# Substitutions in a nanobody against a CHY-type domain protein

The target was a CHY-type domain-containing protein from Micrococcales, possibly a single domain of it.

Target sequence: MRDAPLDSHGIRVHGLPIDAETRCVHWNGPSDVVAIRFHCCDRFYPCHDCHEAVADHPSEVWDADEREVHALLCGACGATHAIETYLGVESCPACGAAFNPGCRLHRHLYFG

Starting nanobody, numbered sequentially along the chain: EVQLVESGGGLVQAGGSLRLSCVASGIAISKLRIAWYRQPPGNERDWVATIYKTRIKYADSVKGRFTVSRDNAKNTLYLQMNSLEPEDTATYYCWDSFNNIWGQGTLVTVSS

Predicted complex (target, then binder):
Amino acid sequence: MRDAPLDSHGIRVHGLPIDAETRCVHWNGPSDVVAIRFHCCDRFYPCHDCHEAVADHPSEVWDADEREVHALLCGACGATHAIETYLGVESCPACGAAFNPGCRLHRHLYFG
Amino acid sequence: EVQLVESGGGLVQAGGSLRLSCVASGIAISKLRIAWYRQPPGNERDWVATIYKTRIKYADSVKGRFTVSRDNAKNTLYLQMNSLEPEDTATYYCWDSFNNIWGQGTLVTVSS
């Protein structure tokens, strides 16, 4: 697959996003408004499948001592959050947008 | 209260070299996960390189030409840019990924 980046609130989101709130071809429900900055390349992608579809390198997880990194983008409002903040919430602390609860099952793909 | 200030930008001919500095205040630079980004005229910021502890990562477009180093006594991060090309023309920023702090940027112009 070829990278098809879109901007979300002035932040470039790589992969296969389909709108400015960071929904992608893989995850496009109302609550799919999260993009993750990847440890391997410091780029935002809407999901792990997006990274694997377009990147020329394998993904890497964030280490447990890196949880202060602002690696979470809320596509609904453009705020970024620390990993530690994201892991402790169910909605965006800045705008209140609900995050897809199913994302808990995929945290191991992003965070160590 | 953490601040980052970039310097060292200027006009250079293609094939030339520049060294950029990023001086940190308010925190020891040795404790930061810090990155260089660049914003070409009319484009979005793009990742260049990251240093954390002893690990340094580079974007593919700069590997072999750019080198990151750190001087903890001067609380300063350096970006040595060699074999510069016109597409390296950009405003260069350093970013503290733990505190989400950006510097003001330093302009690099590479003439052909």
């Amino acid at each position: 697959m070829r990278d098809a980046p879109l901007d979300s609130h002035g932040i470039r989101v790589h992969g296969l996003p389909i709108d400015a709130e960071t929904r992608c071809v893989h995850w496009n429900g109302p609550s799919d408004v999260v993009a993750i900055r990847f440890h391997c390349c410091d780029r935002f992608y809407p999901c792990h499948d997006c990274h694997e579809a377009v990147a020329d390198h394998p993904s890497e997880v964030w280490d447990a001592d890196e949880r202060e990194v602002h690696a979470l983008l809320c596509g609904a409002c453009g705020a970024t959050h620390a990993i530690e903040t994201y892991l402790g919430v169910e909605s965006c602390p800045a705008c209140g947008a609900a995050f897809n609860p199913g994302c808990r099952l995929h945290r191991h793909l992003y965070f160590g | 209260e953490v601040q980052l200030v970039e310097s060292g930008g200027g006009l250079v001919q293609a094939g030339g070299s520049l060294r950029l500095s990023c001086v940190a205040s308010g925190i020891a630079i040795s404790k930061l996960r810090i990155a260089w980004y660049r914003q070409p005229p009319g484009n979005e910021r793009d990742w260049v390189a990251t240093i954390y502890k002893t690990r340094i990562k580079y974007a593919d477009s700069v590997k072999g030409r750019f080198t990151v180093s750190r001087d903890n006594a001067k609380n300063t991060l350096y970006l040595q840019m060699n074999s510069l090309e016109p597409e390296d023309t950009a405003t260069y920023y350093c970013w503290d990924s733990f505190n989400n702090i950006w510097g003001q940027g330093t302009l690099v112009t590479v003439s052909s």

All structures and binding outcomes here were computational predictions, and none was measured.

## Step 1: Y52D, K57G, S97T, N100Q

In the starting binder's CDR2, Tyr52 lay against target Asp65 and Glu66 and hydrogen-bonded to the Asp65 backbone, while Lys57 grazed target His39 and Cys40. In CDR3, Ser97 touched target Val69 and shared a backbone hydrogen bond with His70. Binder Asn100 rested on His70 and hydrogen-bonded to target Thr80.

With all four replaced, predicted binding was far weaker. No reliable pose emerged, and the loss could not be assigned to any one substitution.

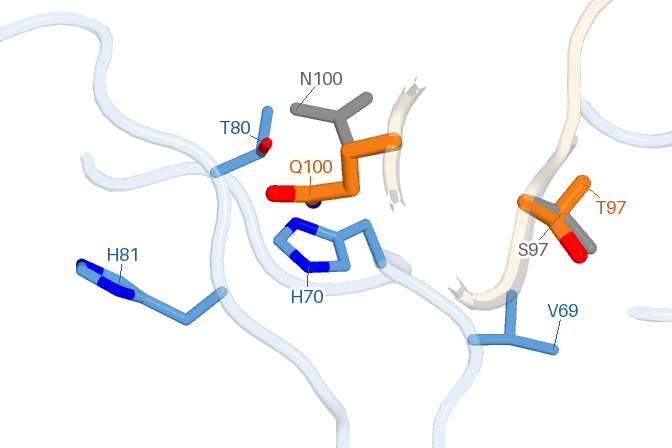
S97T and N100Q overlaid on the earlier pose, with old side chains gray, new ones orange, and target Val69, His70, Thr80 and His81 blue. Here and below, any dashes link polar atoms that lie close in one sampled model; only those that persist from model to model count as bonds in the text.

## Step 2: S97N

Binder Ser97, beside target Val69 and His70, alone became asparagine. Computed binding fell sharply and the nanobody could not be placed with confidence, so the starting design was kept. The site probably had little room for a larger side chain.

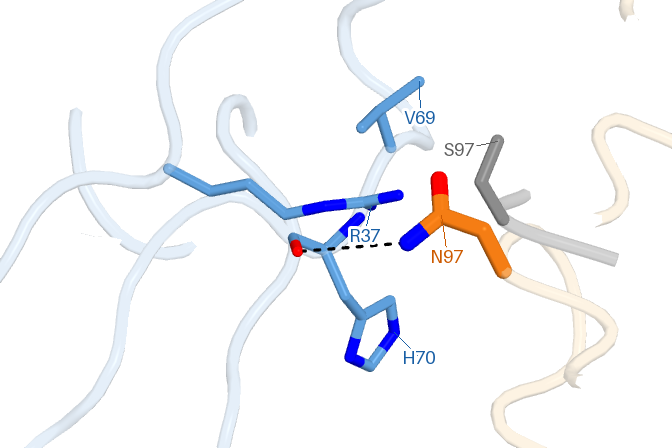
S97N with target Arg37, Val69 and His70.

## Step 3: T54D, K57R, S97A, N99R

Binder Thr54 in CDR2 and Asn99 in CDR3 had no lasting target contacts. Lys57 brushed target His39 and Cys40, and binder Ser97 met target Val69 and His70. The variant was a better predicted binder, and all four substitutions were carried forward.

The new Arg57 lay against target Cys40, hydrogen-bonded to its backbone and formed a salt bridge with target Glu60. Binder Ala97 kept the Val69 contact without the His70 bond, while Asp54 and Arg99 found no steady partners. Elsewhere, binder Arg33 gained a bond to the target His39 backbone, and binder Glu44 reached target Gly10 and Ile11. Binder Trp47 and Tyr52 lost hydrogen bonds. Arg57 seemed the likeliest contributor, although this step did not isolate it.

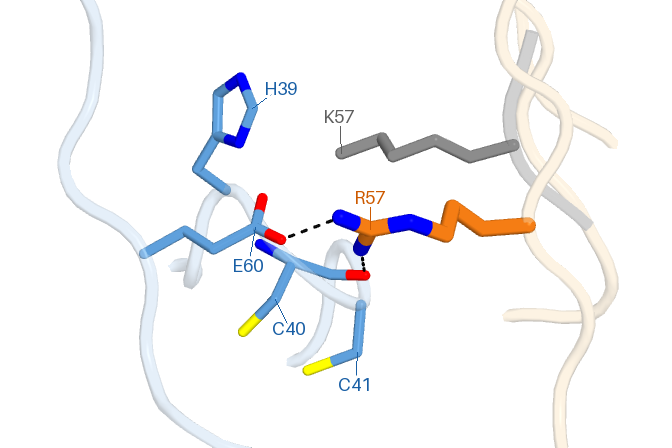
K57R with target His39, Cys40, Cys41 and Glu60.

## Step 4: A59S

Ala59 in CDR2, only lightly in contact with target Arg43, became serine. The substitution was predicted to be about neutral and was not kept. Serine also just skimmed Arg43, probably being too short to engage it.

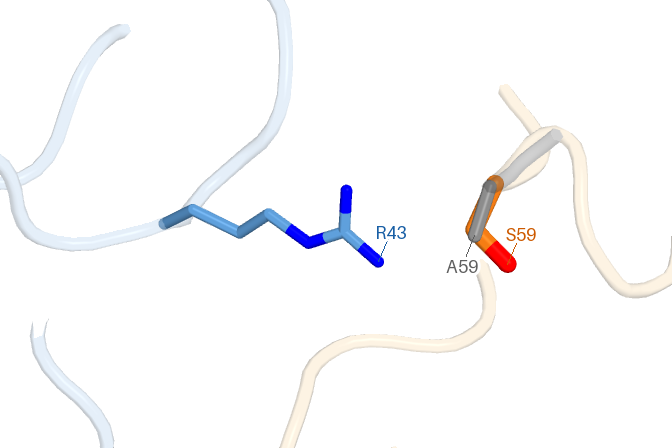
A59S with target Arg43.

## Step 5: R33T

Arg33 in CDR1 formed salt bridges with target Asp42 and Glu66, lay against Trp62 and hydrogen-bonded to the His39 backbone. Threonine here gave a far poorer predicted binder, with no dependable pose. A short, neutral side chain presumably supplied neither the reach nor the charge that this acidic site favored.

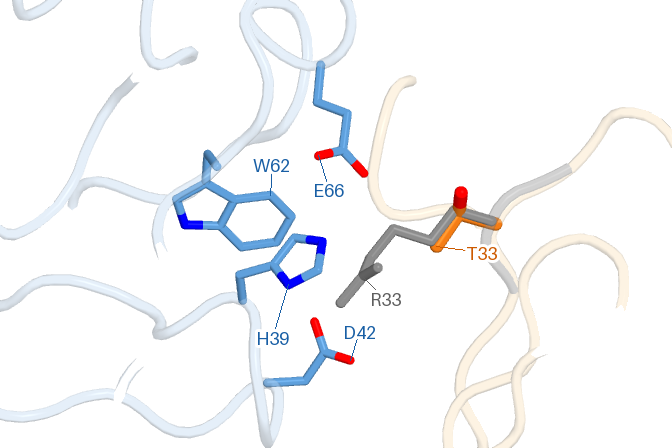
R33T overlaid on the earlier pose, with target His39, Asp42, Trp62 and Glu66.

## Step 6: R55K

Lysine replaced Arg55 in CDR2, a salt-bridge partner of target Glu60. Computed binding went down steeply. Despite its positive charge, Lys55 held no steady contact, and binder Glu44 and Asp46 lost contacts around target Ile11 and Arg12. The bridge probably depended on arginine's longer reach and broad guanidinium group.

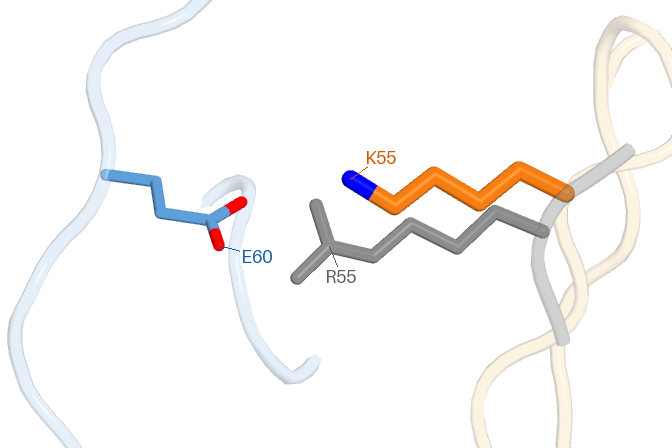
R55K with target Glu60.

## Step 7: T50E, Y52R, R57K, F98Y

In CDR2, Thr50 hydrogen-bonded to target Asp42, Tyr52 now only grazed target Glu66, and Arg57 held target Cys40 and Glu60. Phe98 in CDR3 rested on target Glu66 and Val69.

Together, the substitutions were predicted to be strongly deleterious, leaving no trustworthy pose. A glutamate at binder position 50 may have repelled Asp42, but its effect was not separated from the others.

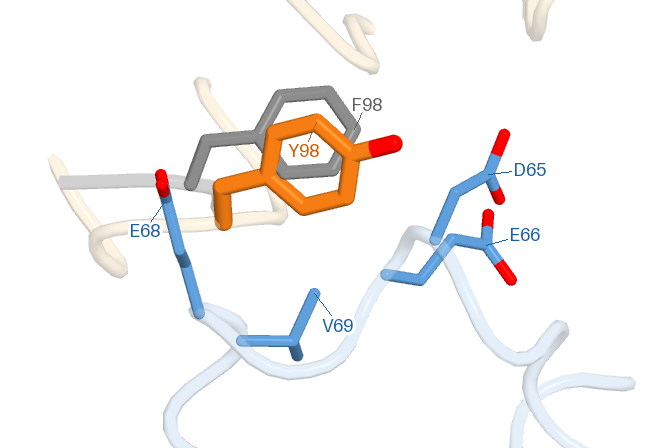
F98Y with target Asp65, Glu66, Glu68 and Val69.

## Step 8: R33Y, T50K, Y52L, R57W

Binder Arg33 and Thr50 both engaged target Asp42, Tyr52 sat at the edge of target Glu66, and Arg57 linked target Cys40 and Glu60. Replacing them made predicted binding much weaker and the binding mode uncertain. Exchanging arginines for bulky, neutral rings plausibly suited this acidic surface poorly, though no single cause was established.

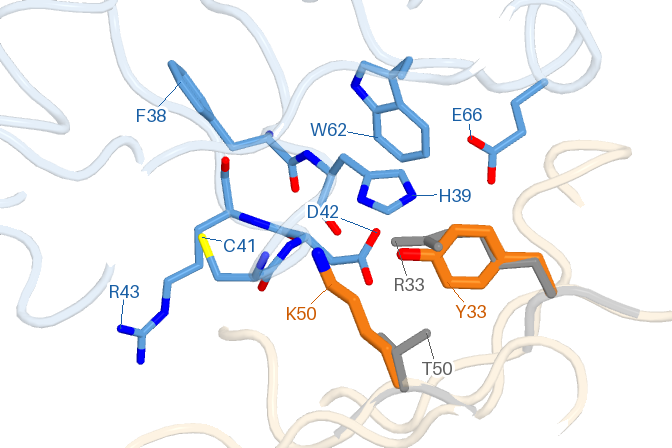
R33Y and T50K overlaid on the earlier pose, with target Phe38, His39, Cys41, Asp42, Arg43, Trp62 and Glu66.

## Step 9: Y52N

Binder Tyr52, with its marginal contact to target Glu66, became asparagine. Computed binding went up greatly, and this became the best design so far.

Asn52 touched Glu66 just as lightly. Binder Arg33 and Phe98 lost their contacts with Glu66, and binder Arg57 stopped packing against target Cys40 while keeping its hydrogen bond. These contacts did not explain the gain. Conceivably, a small polar residue was easier to accommodate than a little-used ring.

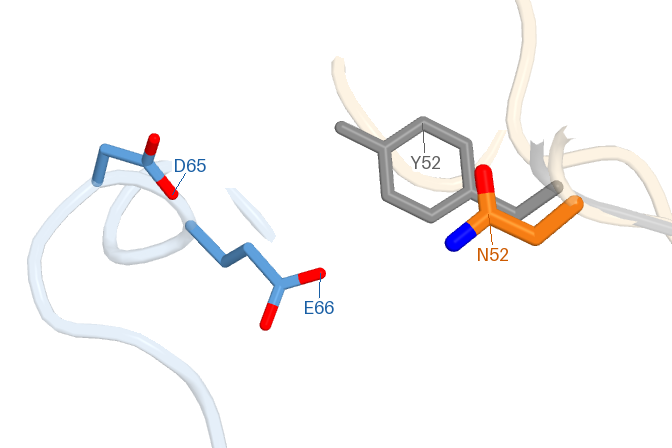
Y52N with target Asp65 and Glu66.

## Step 10: R33Y

Binder Arg33, still engaging target His39, Asp42 and Trp62, was changed to tyrosine. The result was a far poorer predicted binder without a reliable pose. Tyrosine could in principle pack against tryptophan but, like threonine, could not form the Asp42 salt bridge, which suggested that bulk alone was insufficient.

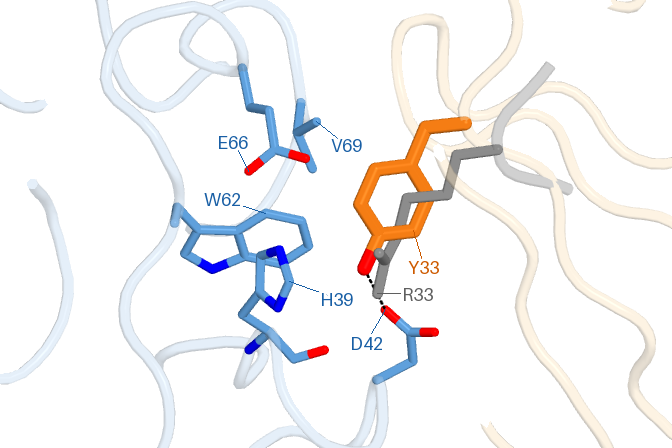
R33Y with target His39, Asp42, Trp62, Glu66 and Val69.

## Step 11: R57K

Binder Arg57 bonded to the target Cys40 backbone and paired with Glu60. When it was returned to lysine, predicted binding was far weaker. Lys57 only brushed those partners, although binder Phe98 regained target Glu66. Arginine apparently could span the backbone and the carboxylate where lysine could not, supporting its proposed role in step 3.

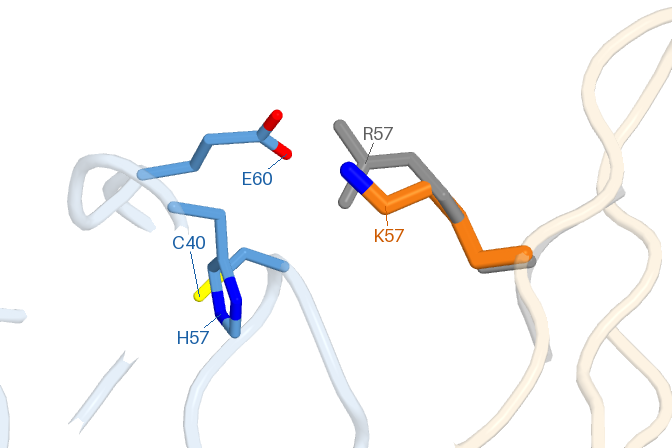
R57K with target Cys40, His57 and Glu60.

## Step 12: R57I

The same binder arginine, bridging target Cys40 and Glu60, became isoleucine. This was predicted to be highly deleterious, and no convincing complex was obtained. A branched hydrocarbon side chain offered neither charge nor a hydrogen-bond donor, which likely accounted for the loss.

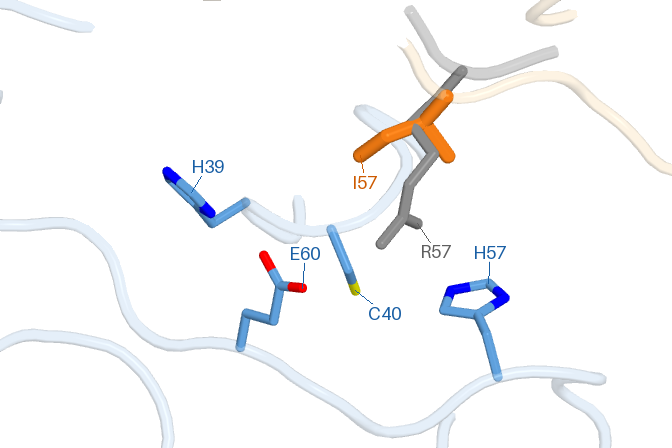
R57I with target His39, Cys40, His57 and Glu60.

## Step 13: A59Q

Glutamine replaced binder Ala59, which scarcely reached target Arg43. Predicted binding was stronger, and the substitution was carried forward. Gln59 lay against Arg43 and hydrogen-bonded to it, and binder Phe98 again met target Glu66. Glutamine's length probably delivered a hydrogen-bond acceptor where serine had fallen short.

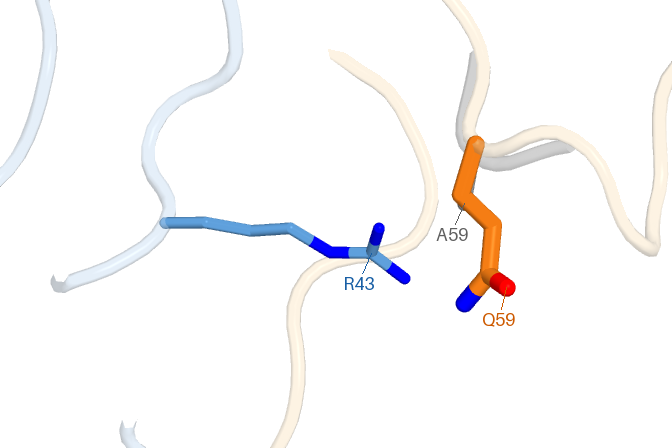
A59Q with target Arg43.

## Step 14: R55K, R57I, W95P, A97K

Binder Arg55 and Arg57 shared target Glu60. In CDR3, Trp95 lay against target Arg37, and Ala97 against target Val69. With these replaced, computed binding dropped heavily and the pose was unresolved. R55K and R57I had each been damaging alone and may have sufficed, so little could be inferred about the CDR3 substitutions.

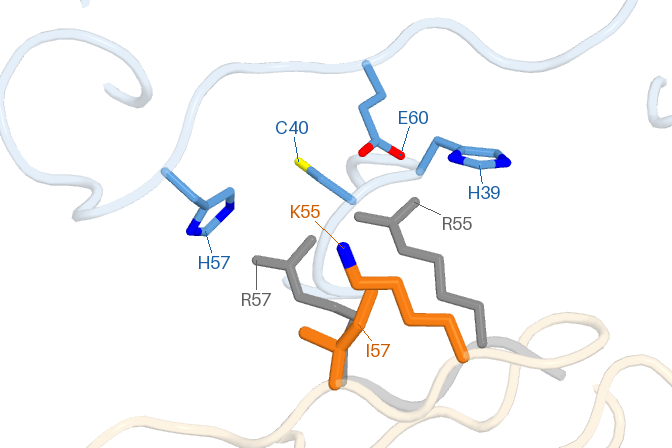
R57I and R55K overlaid on the earlier pose, with target His39, Cys40, His57 and Glu60.

## Step 15: R55G, R57Y, A97Q, F98Y

This set changed the binder arginines facing target Glu60, along with binder Ala97 and Phe98, both on target Val69. It was a much poorer predicted binder, with no credible placement. Loss of the Glu60 salt bridges was a likely cause, perhaps compounded by crowding at position 97.

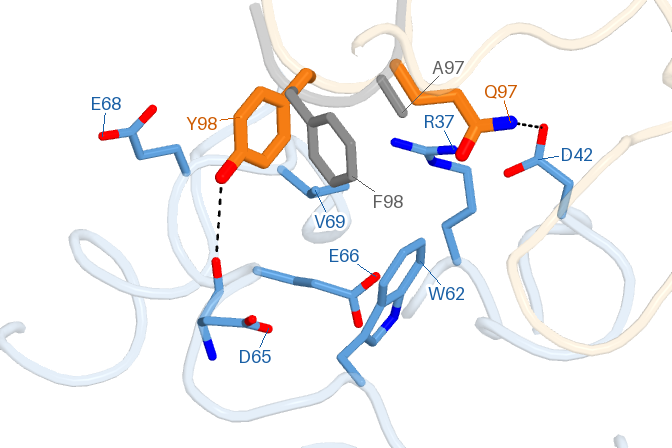
F98Y and A97Q with target Arg37, Asp42, Trp62, Asp65, Glu66, Glu68 and Val69.

## Step 16: F98H

Binder Phe98, resting on target Glu66 and Val69, became histidine. Predicted binding was essentially unchanged, and phenylalanine was retained. His98 preserved those contacts and added packing and a hydrogen bond with target Glu68. The new bond may only have offset the cost of taking a more polar ring out of water.

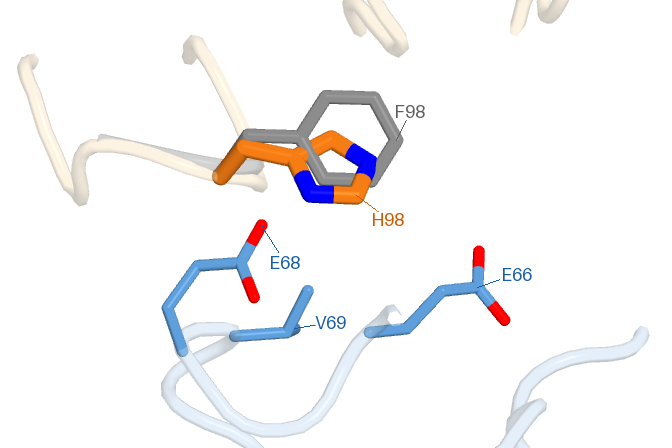
F98H with target Glu66, Glu68 and Val69.

## Step 17: A28D, Q59A, A97T, F98Y

Ala28 in CDR1 had no persistent target contact. Binder Gln59 bonded to target Arg43, while binder Ala97 and Phe98 met target Val69. The combination was predicted to be severely deleterious and gave no reliable pose. Q59A undid an earlier gain, and larger residues at 97 and 98 may have crowded the interface, but neither A97T nor F98Y was tested alone.

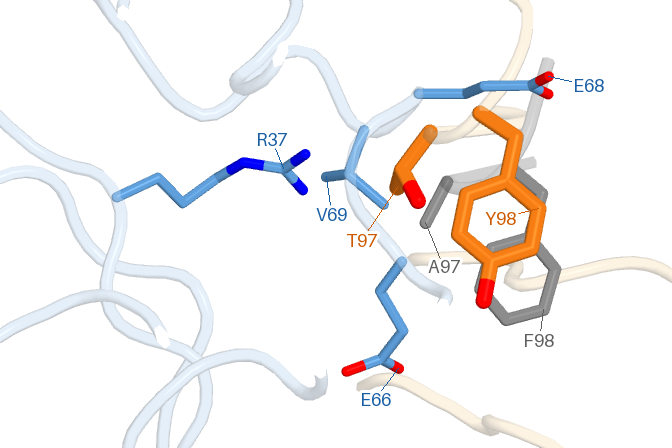
F98Y and A97T with target Arg37, Glu66, Glu68 and Val69.

## The resulting design and the target's preferences

The best design came from step 13 and carried Y52N, T54D, K57R, A59Q, S97A and N99R. It was a far better predicted binder than the start, with a confidently modelled interface.

Final sequence: EVQLVESGGGLVQAGGSLRLSCVASGIAISKLRIAWYRQPPGNERDWVATINKDRIRYQDSVKGRFTVSRDNAKNTLYLQMNSLEPEDTATYYCWDAFRNIWGQGTLVTVSS

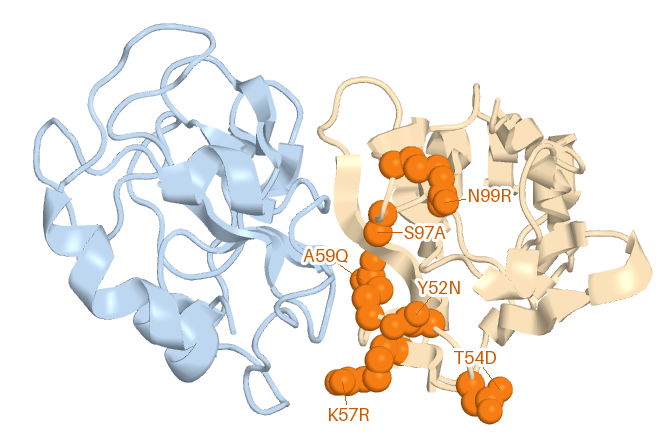
The whole final complex, with the target pale blue, the binder pale orange and side chains differing from the start as orange spheres.

The predictions favored arginine at binder positions 33, 55 and 57. Arg33 engaged target His39, Asp42 and Trp62, while the other arginines converged on target Glu60, with Arg57 also bonding to the target Cys40 backbone. They also favored asparagine over tyrosine at binder position 52, and a long polar glutamine at 59 to reach target Arg43. Beside target Val69, they favored a small residue at 97 and accepted phenylalanine or histidine at 98.

Other modelled contacts were never tested individually. In the binder framework, Tyr37 and Trp47 met target Arg37 and the Cys41 to Arg43 stretch, while binder Glu44, Arg45 and Asp46 gathered around target Arg12. Binder Thr50, Trp95 and Asn100 contacted target Asp42, Arg37 and His70, respectively.

The predictions disfavored threonine or tyrosine at binder position 33, isoleucine at 57, and asparagine, and perhaps other larger residues, at 97. At 55 and 57, even lysine greatly weakened predicted binding, suggesting that this target needed arginine's shape as well as its charge.